The target was the retrovirus-related Pol polyprotein from transposon TNT 1-94-like beta-barrel domain-containing protein of Panicum virgatum.

Target sequence: MEEELCLVDSCTTDTILRDTRYFQTLRKNDENITTITGSGMHIVGTGRATIILPNGTELVIQEALLYPKSTRTLLSFKDIRANDLHVETNDDNGKECLIMTKKIGDNKKIVETFPSMRQALYYTYIKPIHKHLGSLTVFLTKIISRH

Starting nanobody, numbered sequentially along the chain: QVQLVESGGGLVQAGGSLRLSCAASGRTSGIIIVGWFRQAPGKEREIVGAIIVEVGVTYYADSVRGRVTISRDYAQNTVYLQMNSLKPEDTAVYYCAAADEWDINRPPLPSAYDYWGQGTQVTVSS

Predicted structure:
Amino acid sequence: MEEELCLVDSCTTDTILRDTRYFQTLRKNDENITTITGSGMHIVGTGRATIILPNGTELVIQEALLYPKSTRTLLSFKDIRANDLHVETNDDNGKECLIMTKKIGDNKKIVETFPSMRQALYYTYIKPIHKHLGSLTVFLTKIISRH
Amino acid sequence: QVQLVESGGGLVQAGGSLRLSCAASGRTSGIIIVGWFRQAPGKEREIVGAIIVEVGVTYYADSVRGRVTISRDYAQNTVYLQMNSLKPEDTAVYYCAAADEWDINRPPLPSAYDYWGQGTQVTVSS
Repeated sequence: MEEELCLVDSCTTDTILRDTRYFQTLRKNDENITTITGSGMHIVGTGRATIILPNGTELVIQEALLYPKSTRTLLSFKDIRANDLHVETNDDNGKECLIMTKKIGDNKKIVETFPSMRQALYYTYIKPIHKHLGSLTVFLTKIISRH
Repeated sequence: QVQLVESGGGLVQAGGSLRLSCAASGRTSGIIIVGWFRQAPGKEREIVGAIIVEVGVTYYADSVRGRVTISRDYAQNTVYLQMNSLKPEDTAVYYCAAADEWDINRPPLPSAYDYWGQGTQVTVSS
């Protein structure tokens, strides 16, 4: 299962994913359904996606954008917060990073760390939850387990 | 609003090949997935495979894996099912179906598809 570099972005942009393997559902994006072949942004669709972070944290993103030609995979703070997780700045030996934390009772637990690259670009690596692409057997197994 | 028309069915000898076409017309801009189904006499409809049309990702039933290929012609708004090494048990009416929404947990189910073609008969003689 291949991991992918993902920027962690504090701006108001949506989470952008480049690969259908992250998605559980997809539908066409109303604003981009007319993009045929020109230059510019081509968002294929939107839907619910799940990503796995390096320490095994699963994030469910209710409305991720599928943009296969994007130069960047982005994880928004909005989607982190929607998973009842918080992002805080931290300092590690003079290097700025972000930490992702979860409240458990009265305690706060660090579940992920997002290092920075130059110019304070925070990043992580993500991978999809589904290991078998192109197989309809995986779909049948999930249908049975929903009972 | 969406019309699907299958073509390319017919009689073929075992071991032969056949290419089915599914032409879409009408308000097709919202279609995200196209599936191929088949129904043999006395059996329920079953999935053969599917394609997420915009990105070209394909899925196949295990019963046909390695023998079929689903592809799309962007200019013609058409999806193809190439079938090779045909067997008598592949005899069935083949349907294309399309949906406005893709769900990884539902593509094998006929109920996941909103639009259906009339079907085309494929008969494989021994």

All structures and binding outcomes here were computed predictions, and none was measured in an experiment.

## Round 1: Ile31 to tyrosine

Tyrosine in place of Ile31, in the binder's CDR1, was flagged for a predicted loss of affinity. Ile31 had hydrogen-bonded through its backbone to target Lys28, whereas the variant could not be placed reliably on the target. Tyrosine offers the same backbone groups, so its bulky ring may have disturbed the loop's shape.

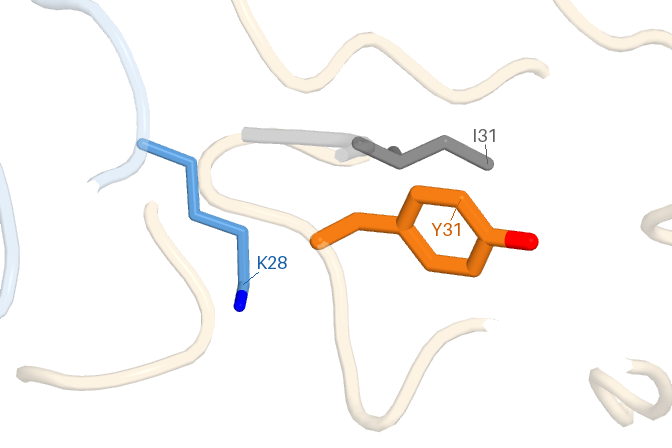
Tyrosine (orange) in place of Ile31 (gray), with target Lys28 (blue). Throughout, dashed lines are the polar contacts of just the one model drawn; the text follows the consensus of the predictions, so the two can differ.

## Round 2: Val57 to alanine

Alanine in place of Val57, in CDR2, was modelled as affinity-reducing relative to the starting design. Valine had only grazed target Thr20, and with alanine no dependable binding arrangement emerged. So faint a contact did little to explain the loss.

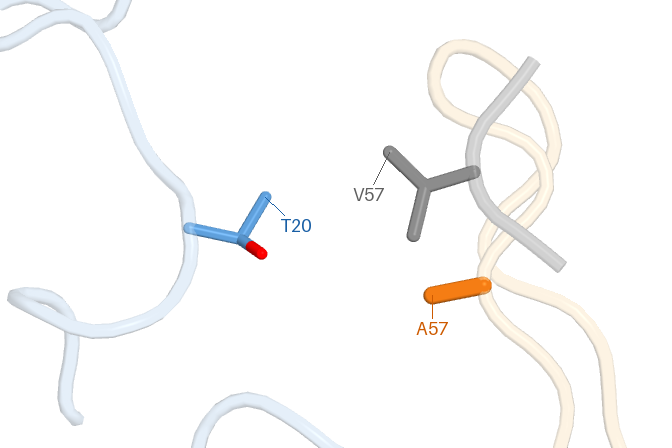
Alanine in place of Val57, with target Thr20.

## Round 3: Val57 to isoleucine

The variant with isoleucine in place of Val57 was expected to lose affinity. An extra carbon might have extended valine's marginal contact with target Thr20, but the binder's placement became uncertain. Since both shrinking and enlarging the side chain hurt, size alone seemed a poor guide here.

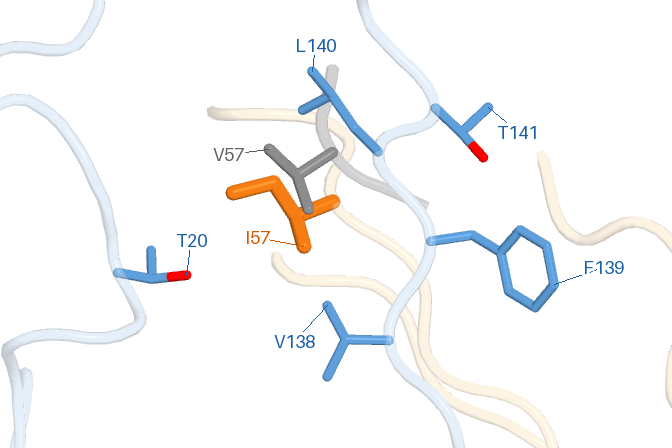
Isoleucine in place of Val57, with target Thr20 and Val138 through Thr141.

## Round 4: Ile104 to leucine

Leucine in place of Ile104, in CDR3, drew a prediction of weaker binding. Ile104 had formed a backbone-to-backbone hydrogen bond with target Gln24 and rested against Gln24 and His130. Leucine gave no convincing complex despite its similar size and hydrophobicity. Isoleucine's branch next to the backbone may have favored the extended shape suited to that hydrogen bond.

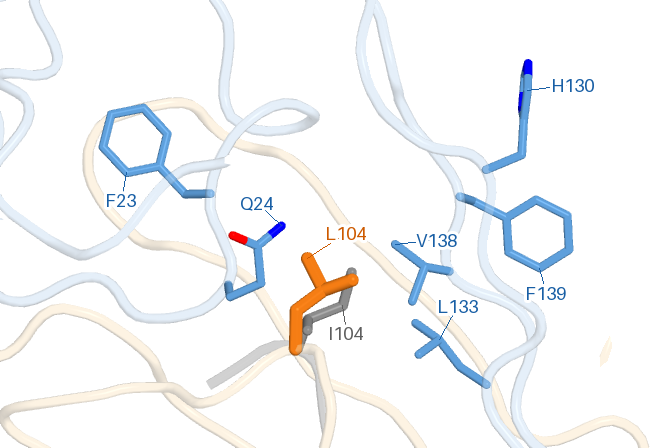
Leucine in place of Ile104, with target Phe23, Gln24, His130, Leu133, Val138 and Phe139.

## Round 5: Ile31 to aspartate

Aspartate in place of Ile31 was computed to reduce affinity. The binder no longer had a well-defined position, leaving its backbone hydrogen bond to target Lys28 in doubt. A negative charge might seem a good match for lysine, but this result and the tyrosine result suggested that CDR1 relied on isoleucine's aliphatic shape.

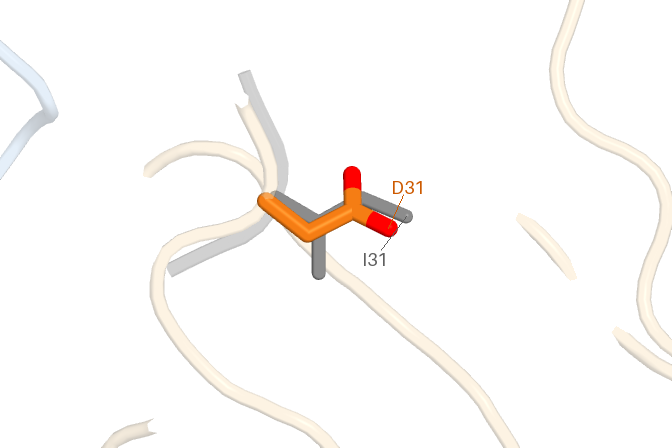
Aspartate in place of Ile31, with no target residue near enough to draw.

## Round 6: Asp103 to tyrosine

With tyrosine in place of Asp103, in CDR3, the binder was predicted to bind far more weakly than the starting design. Aspartate had lain against target Thr25, while the variant yielded no trustworthy complex. Its binder neighbors, Trp102 and Ile104, had both paired with the target's backbone, and a large ring between them may have upset that alignment.

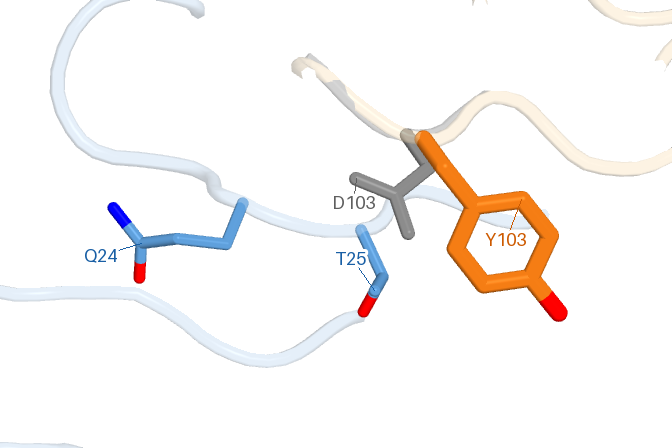
Tyrosine in place of Asp103, with target Gln24 and Thr25.

## Round 7: Val57 to proline

Proline in place of Val57 was flagged for a predicted affinity gain, and this variant replaced the start as the best design so far. Where valine had brushed target Thr20, proline made no lasting contact. The binder shifted, and its Ser29 lost a backbone hydrogen bond to target Lys28. These contacts did not explain the gain. Proline may have constrained CDR2 in a useful shape, which alanine and isoleucine could not do.

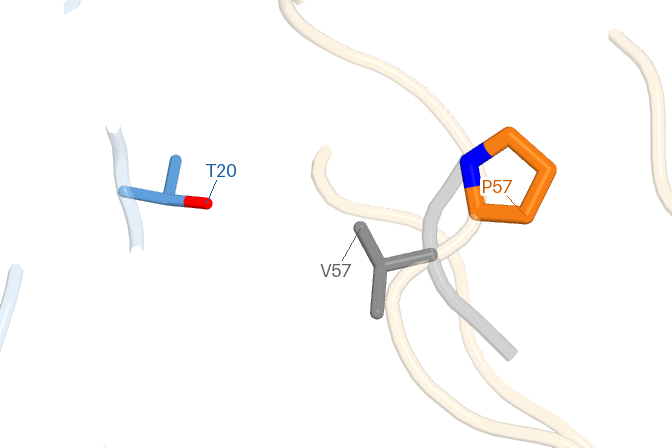
Proline in place of Val57, with target Thr20.

## Round 8: Ser29 to arginine

Arginine in place of Ser29, in CDR1, was modelled as roughly affinity-neutral against the Pro57 design and was not kept. Both residues only skimmed target Lys28. As the binder moved, its Ile104 gained packing against target His130 and Phe139, and its Pro108 against target Leu136, while its Glu54 lost a hydrogen bond to target His42. These changes may have offset one another.

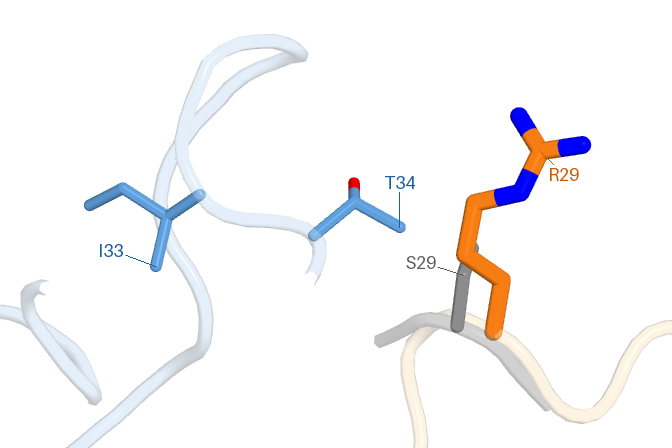
Arginine in place of Ser29, with target Ile33 and Thr34.

## Round 9: Val55 to leucine

The variant with leucine in place of Val55, in CDR2, was expected to bind more weakly than the Pro57 design. Valine had sat against target Thr20, whereas leucine reached target Val44 and Pro68 in a shifted complex. Binder Ile32 also gained contact with target Arg27, and binder Glu54 with target Lys28. The new packing apparently did not make up for valine's compact fit at Thr20.

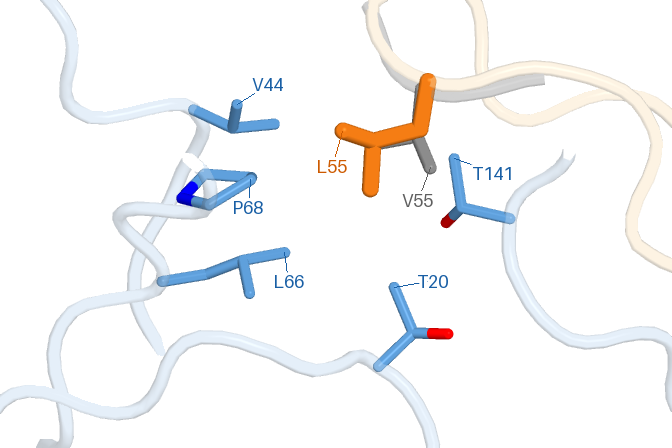
Leucine in place of Val55, with the old binder laid onto the new pose beside target Thr20, Val44, Leu66, Pro68 and Thr141.

## Round 10: Ile104 to proline

Proline in place of Ile104 was flagged for a large predicted loss of affinity. Isoleucine had both packed against target Gln24 and hydrogen-bonded to its backbone, but the variant found no reliable docking position. Proline lacks an amide hydrogen and restricts the chain, either of which could have broken the pairing. That would fit a heavier penalty than leucine's.

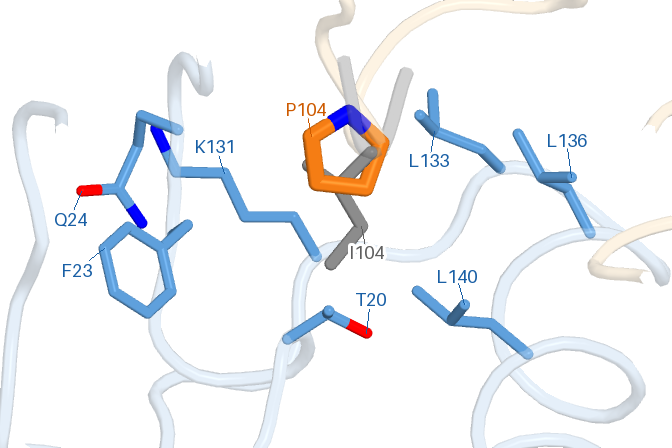
Proline in place of Ile104, with target residues including Thr20, Phe23, Gln24 and Leu133.

## Round 11: Val55 to threonine

Threonine in place of Val55 was computed to be strongly affinity-reducing. Valine's packing against target Thr20 gave way to an ill-defined complex. Threonine nearly matches valine in shape but exchanges a methyl for a hydroxyl, which is costly to bury without a partner. Together with leucine, it suggested that this position needed a side chain both compact and nonpolar.

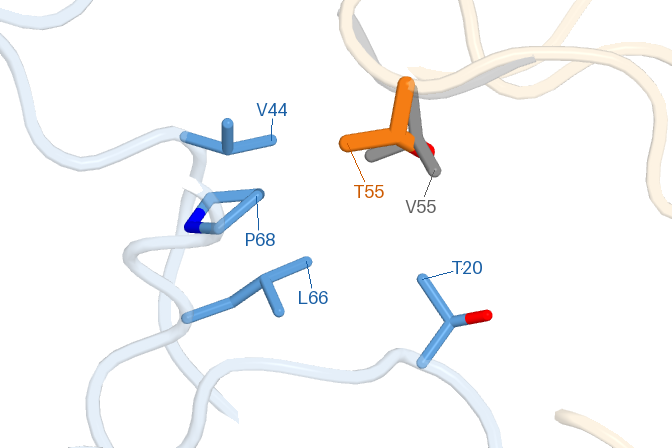
Threonine in place of Val55, laid onto the earlier design's pose beside target Thr20, Val44, Leu66 and Pro68.

## Round 12: Asp103 to tyrosine, with Pro57

With tyrosine in place of Asp103, the Pro57 design was predicted to lose a great deal of affinity. As in round 6, aspartate had rested on target Thr25 and tyrosine left the binding mode unresolved. The repeat pointed to a local problem in CDR3 that the CDR2 substitution had not relieved.

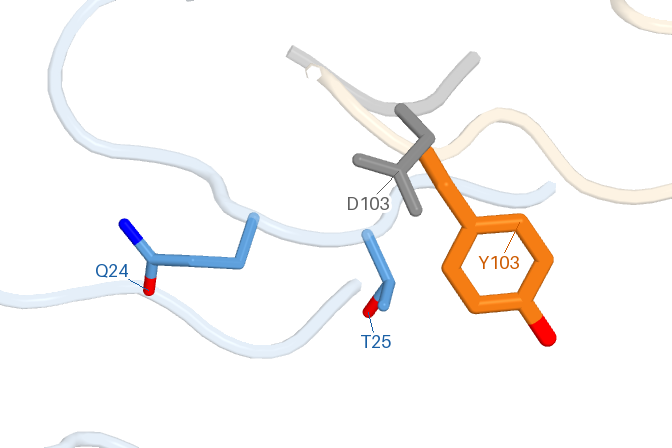
Tyrosine in place of Asp103, with target Gln24 and Thr25.

## Round 13: Trp102 to phenylalanine

Phenylalanine in place of Trp102, in CDR3, drew a prediction of much weaker binding. Tryptophan had covered target Phe23, Gln24, Thr25 and Leu26 and paired its backbone with that of Leu26. With phenylalanine, the binder could not be positioned with confidence. An aromatic ring alone was evidently insufficient, and the broader indole was probably needed to span this stretch.

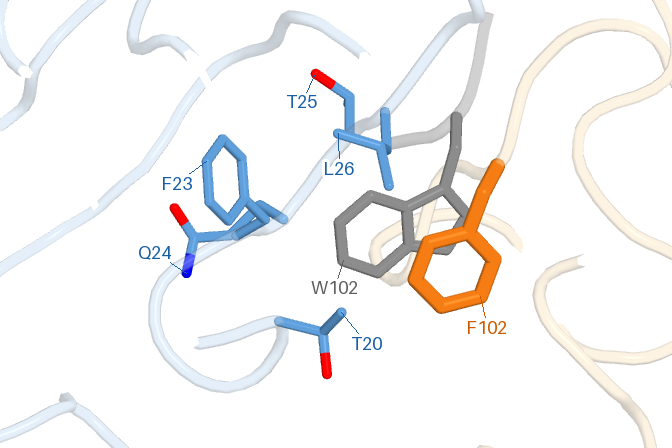
Phenylalanine in place of Trp102, with target Thr20 and Phe23 through Leu26.

## Round 14: Glu101 to phenylalanine

Phenylalanine in place of Glu101, in CDR3, was modelled as affinity-enhancing and joined Pro57 in the best design so far. Glutamate had made only glancing contact with target Leu26 and Arg27. Phenylalanine settled against target Thr25 as the binder shifted. Its ring probably covered this strand better than a carboxylate, which prefers to stay hydrated.

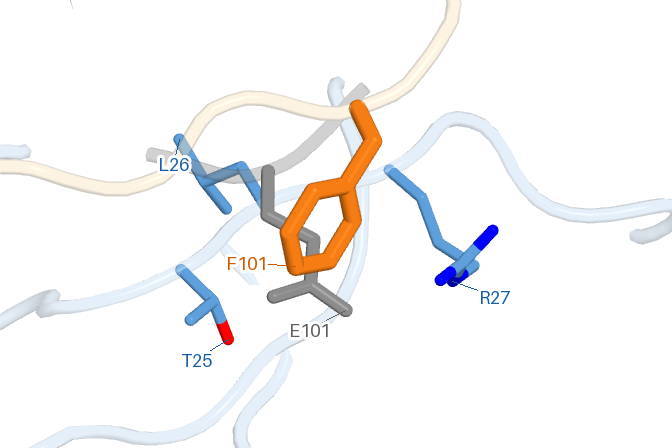
Phenylalanine in place of Glu101, with target Thr25, Leu26 and Arg27.

## Round 15: Pro107 to phenylalanine

The variant with phenylalanine in place of Pro107, also in CDR3, was expected to gain affinity and was carried forward with Pro57 and Phe101. Pro107 had touched target Phe139 at the start but by now held no persistent contact, and neither did its replacement. The binder moved again, and its Asp103 lost packing against target Thr25. The contacts left the gain unexplained, though a change in loop shape was possible.

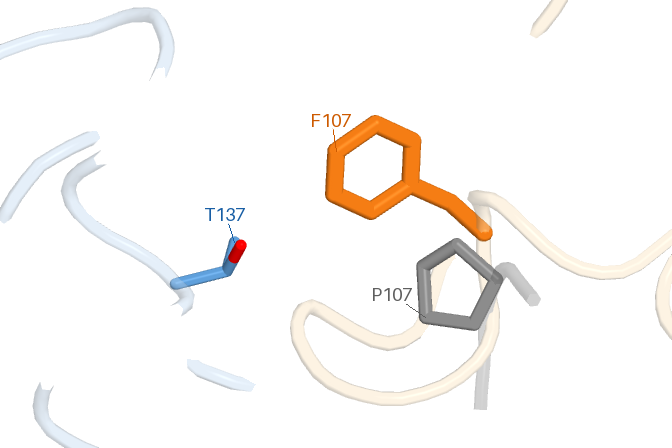
Phenylalanine in place of Pro107, with target Thr137.

## Round 16: Ile32 to tryptophan

Tryptophan in place of Ile32, in CDR1, was flagged for a large predicted affinity loss against the best design so far. It retained isoleucine's contacts with target Leu26 and Lys28 and added Arg27, Val44 and Gly45. Binder Phe101 gained packing against target Leu26, but binder Ile52 lost its contact with target Thr20. The indole may have acted as a wedge, touching more of the target while spoiling the fit of CDR2.

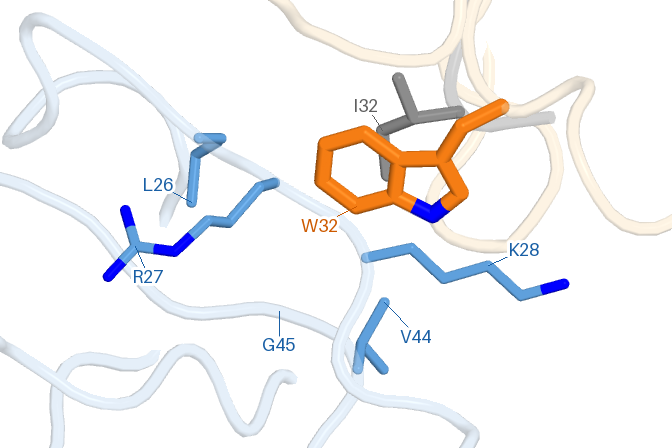
Tryptophan in place of Ile32, with target Leu26, Arg27, Lys28, Val44 and Gly45.

## What the predictions favored

The best design overall came from round 15, with proline in place of Val57 and phenylalanine in place of both Glu101 and Pro107. It had a confidently modelled interface and was predicted to bind far better than the start.

Final sequence: QVQLVESGGGLVQAGGSLRLSCAASGRTSGIIIVGWFRQAPGKEREIVGAIIVEVGPTYYADSVRGRVTISRDYAQNTVYLQMNSLKPEDTAVYYCAAADFWDINRFPLPSAYDYWGQGTQVTVSS

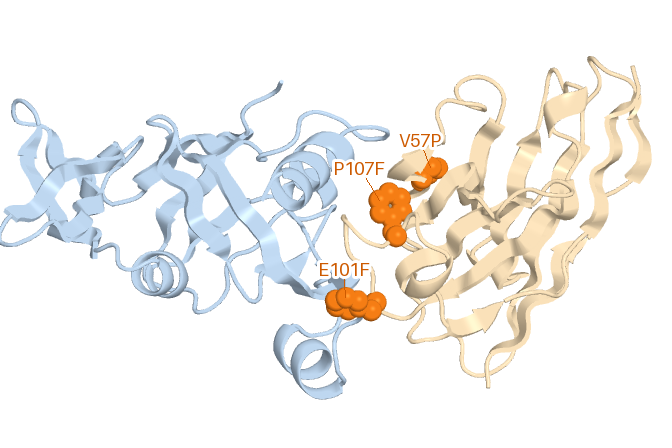
The final complex, with the target pale blue, the binder pale orange and the side chains that differ from the start as orange spheres.

The predictions favored a CDR3 lying along target Phe23 through Arg27, where a loop ran into a strand. Binder Trp102 and Ile104 paired with the backbones of target Leu26 and Gln24, respectively, and appeared to need a broad indole and a beta-branched hydrophobic side chain. Binder Phe101 added aromatic packing against target Thr25 and Arg27.

Aliphatic binder residues flanked this core: Ile32 met target Leu26 and Lys28, Ile52 met Thr20 and Leu26, and Val55 met Thr20 and Val44. Binder Glu54 formed a salt bridge with target Lys28, and binder Tyr59 rested on target Gly134, although positions 52, 54 and 59 were never varied. The binder's Pro57 and Phe107 were favored without stable target contacts, perhaps through loop shape.

The predictions argued against added bulk at binder positions 32, 55 and 103, polarity at 55, a smaller ring at 102, leucine or proline at 104, tyrosine or aspartate at 31, and alanine or isoleucine at 57. Overall, they favored intact backbone pairing surrounded by closely fitting nonpolar side chains.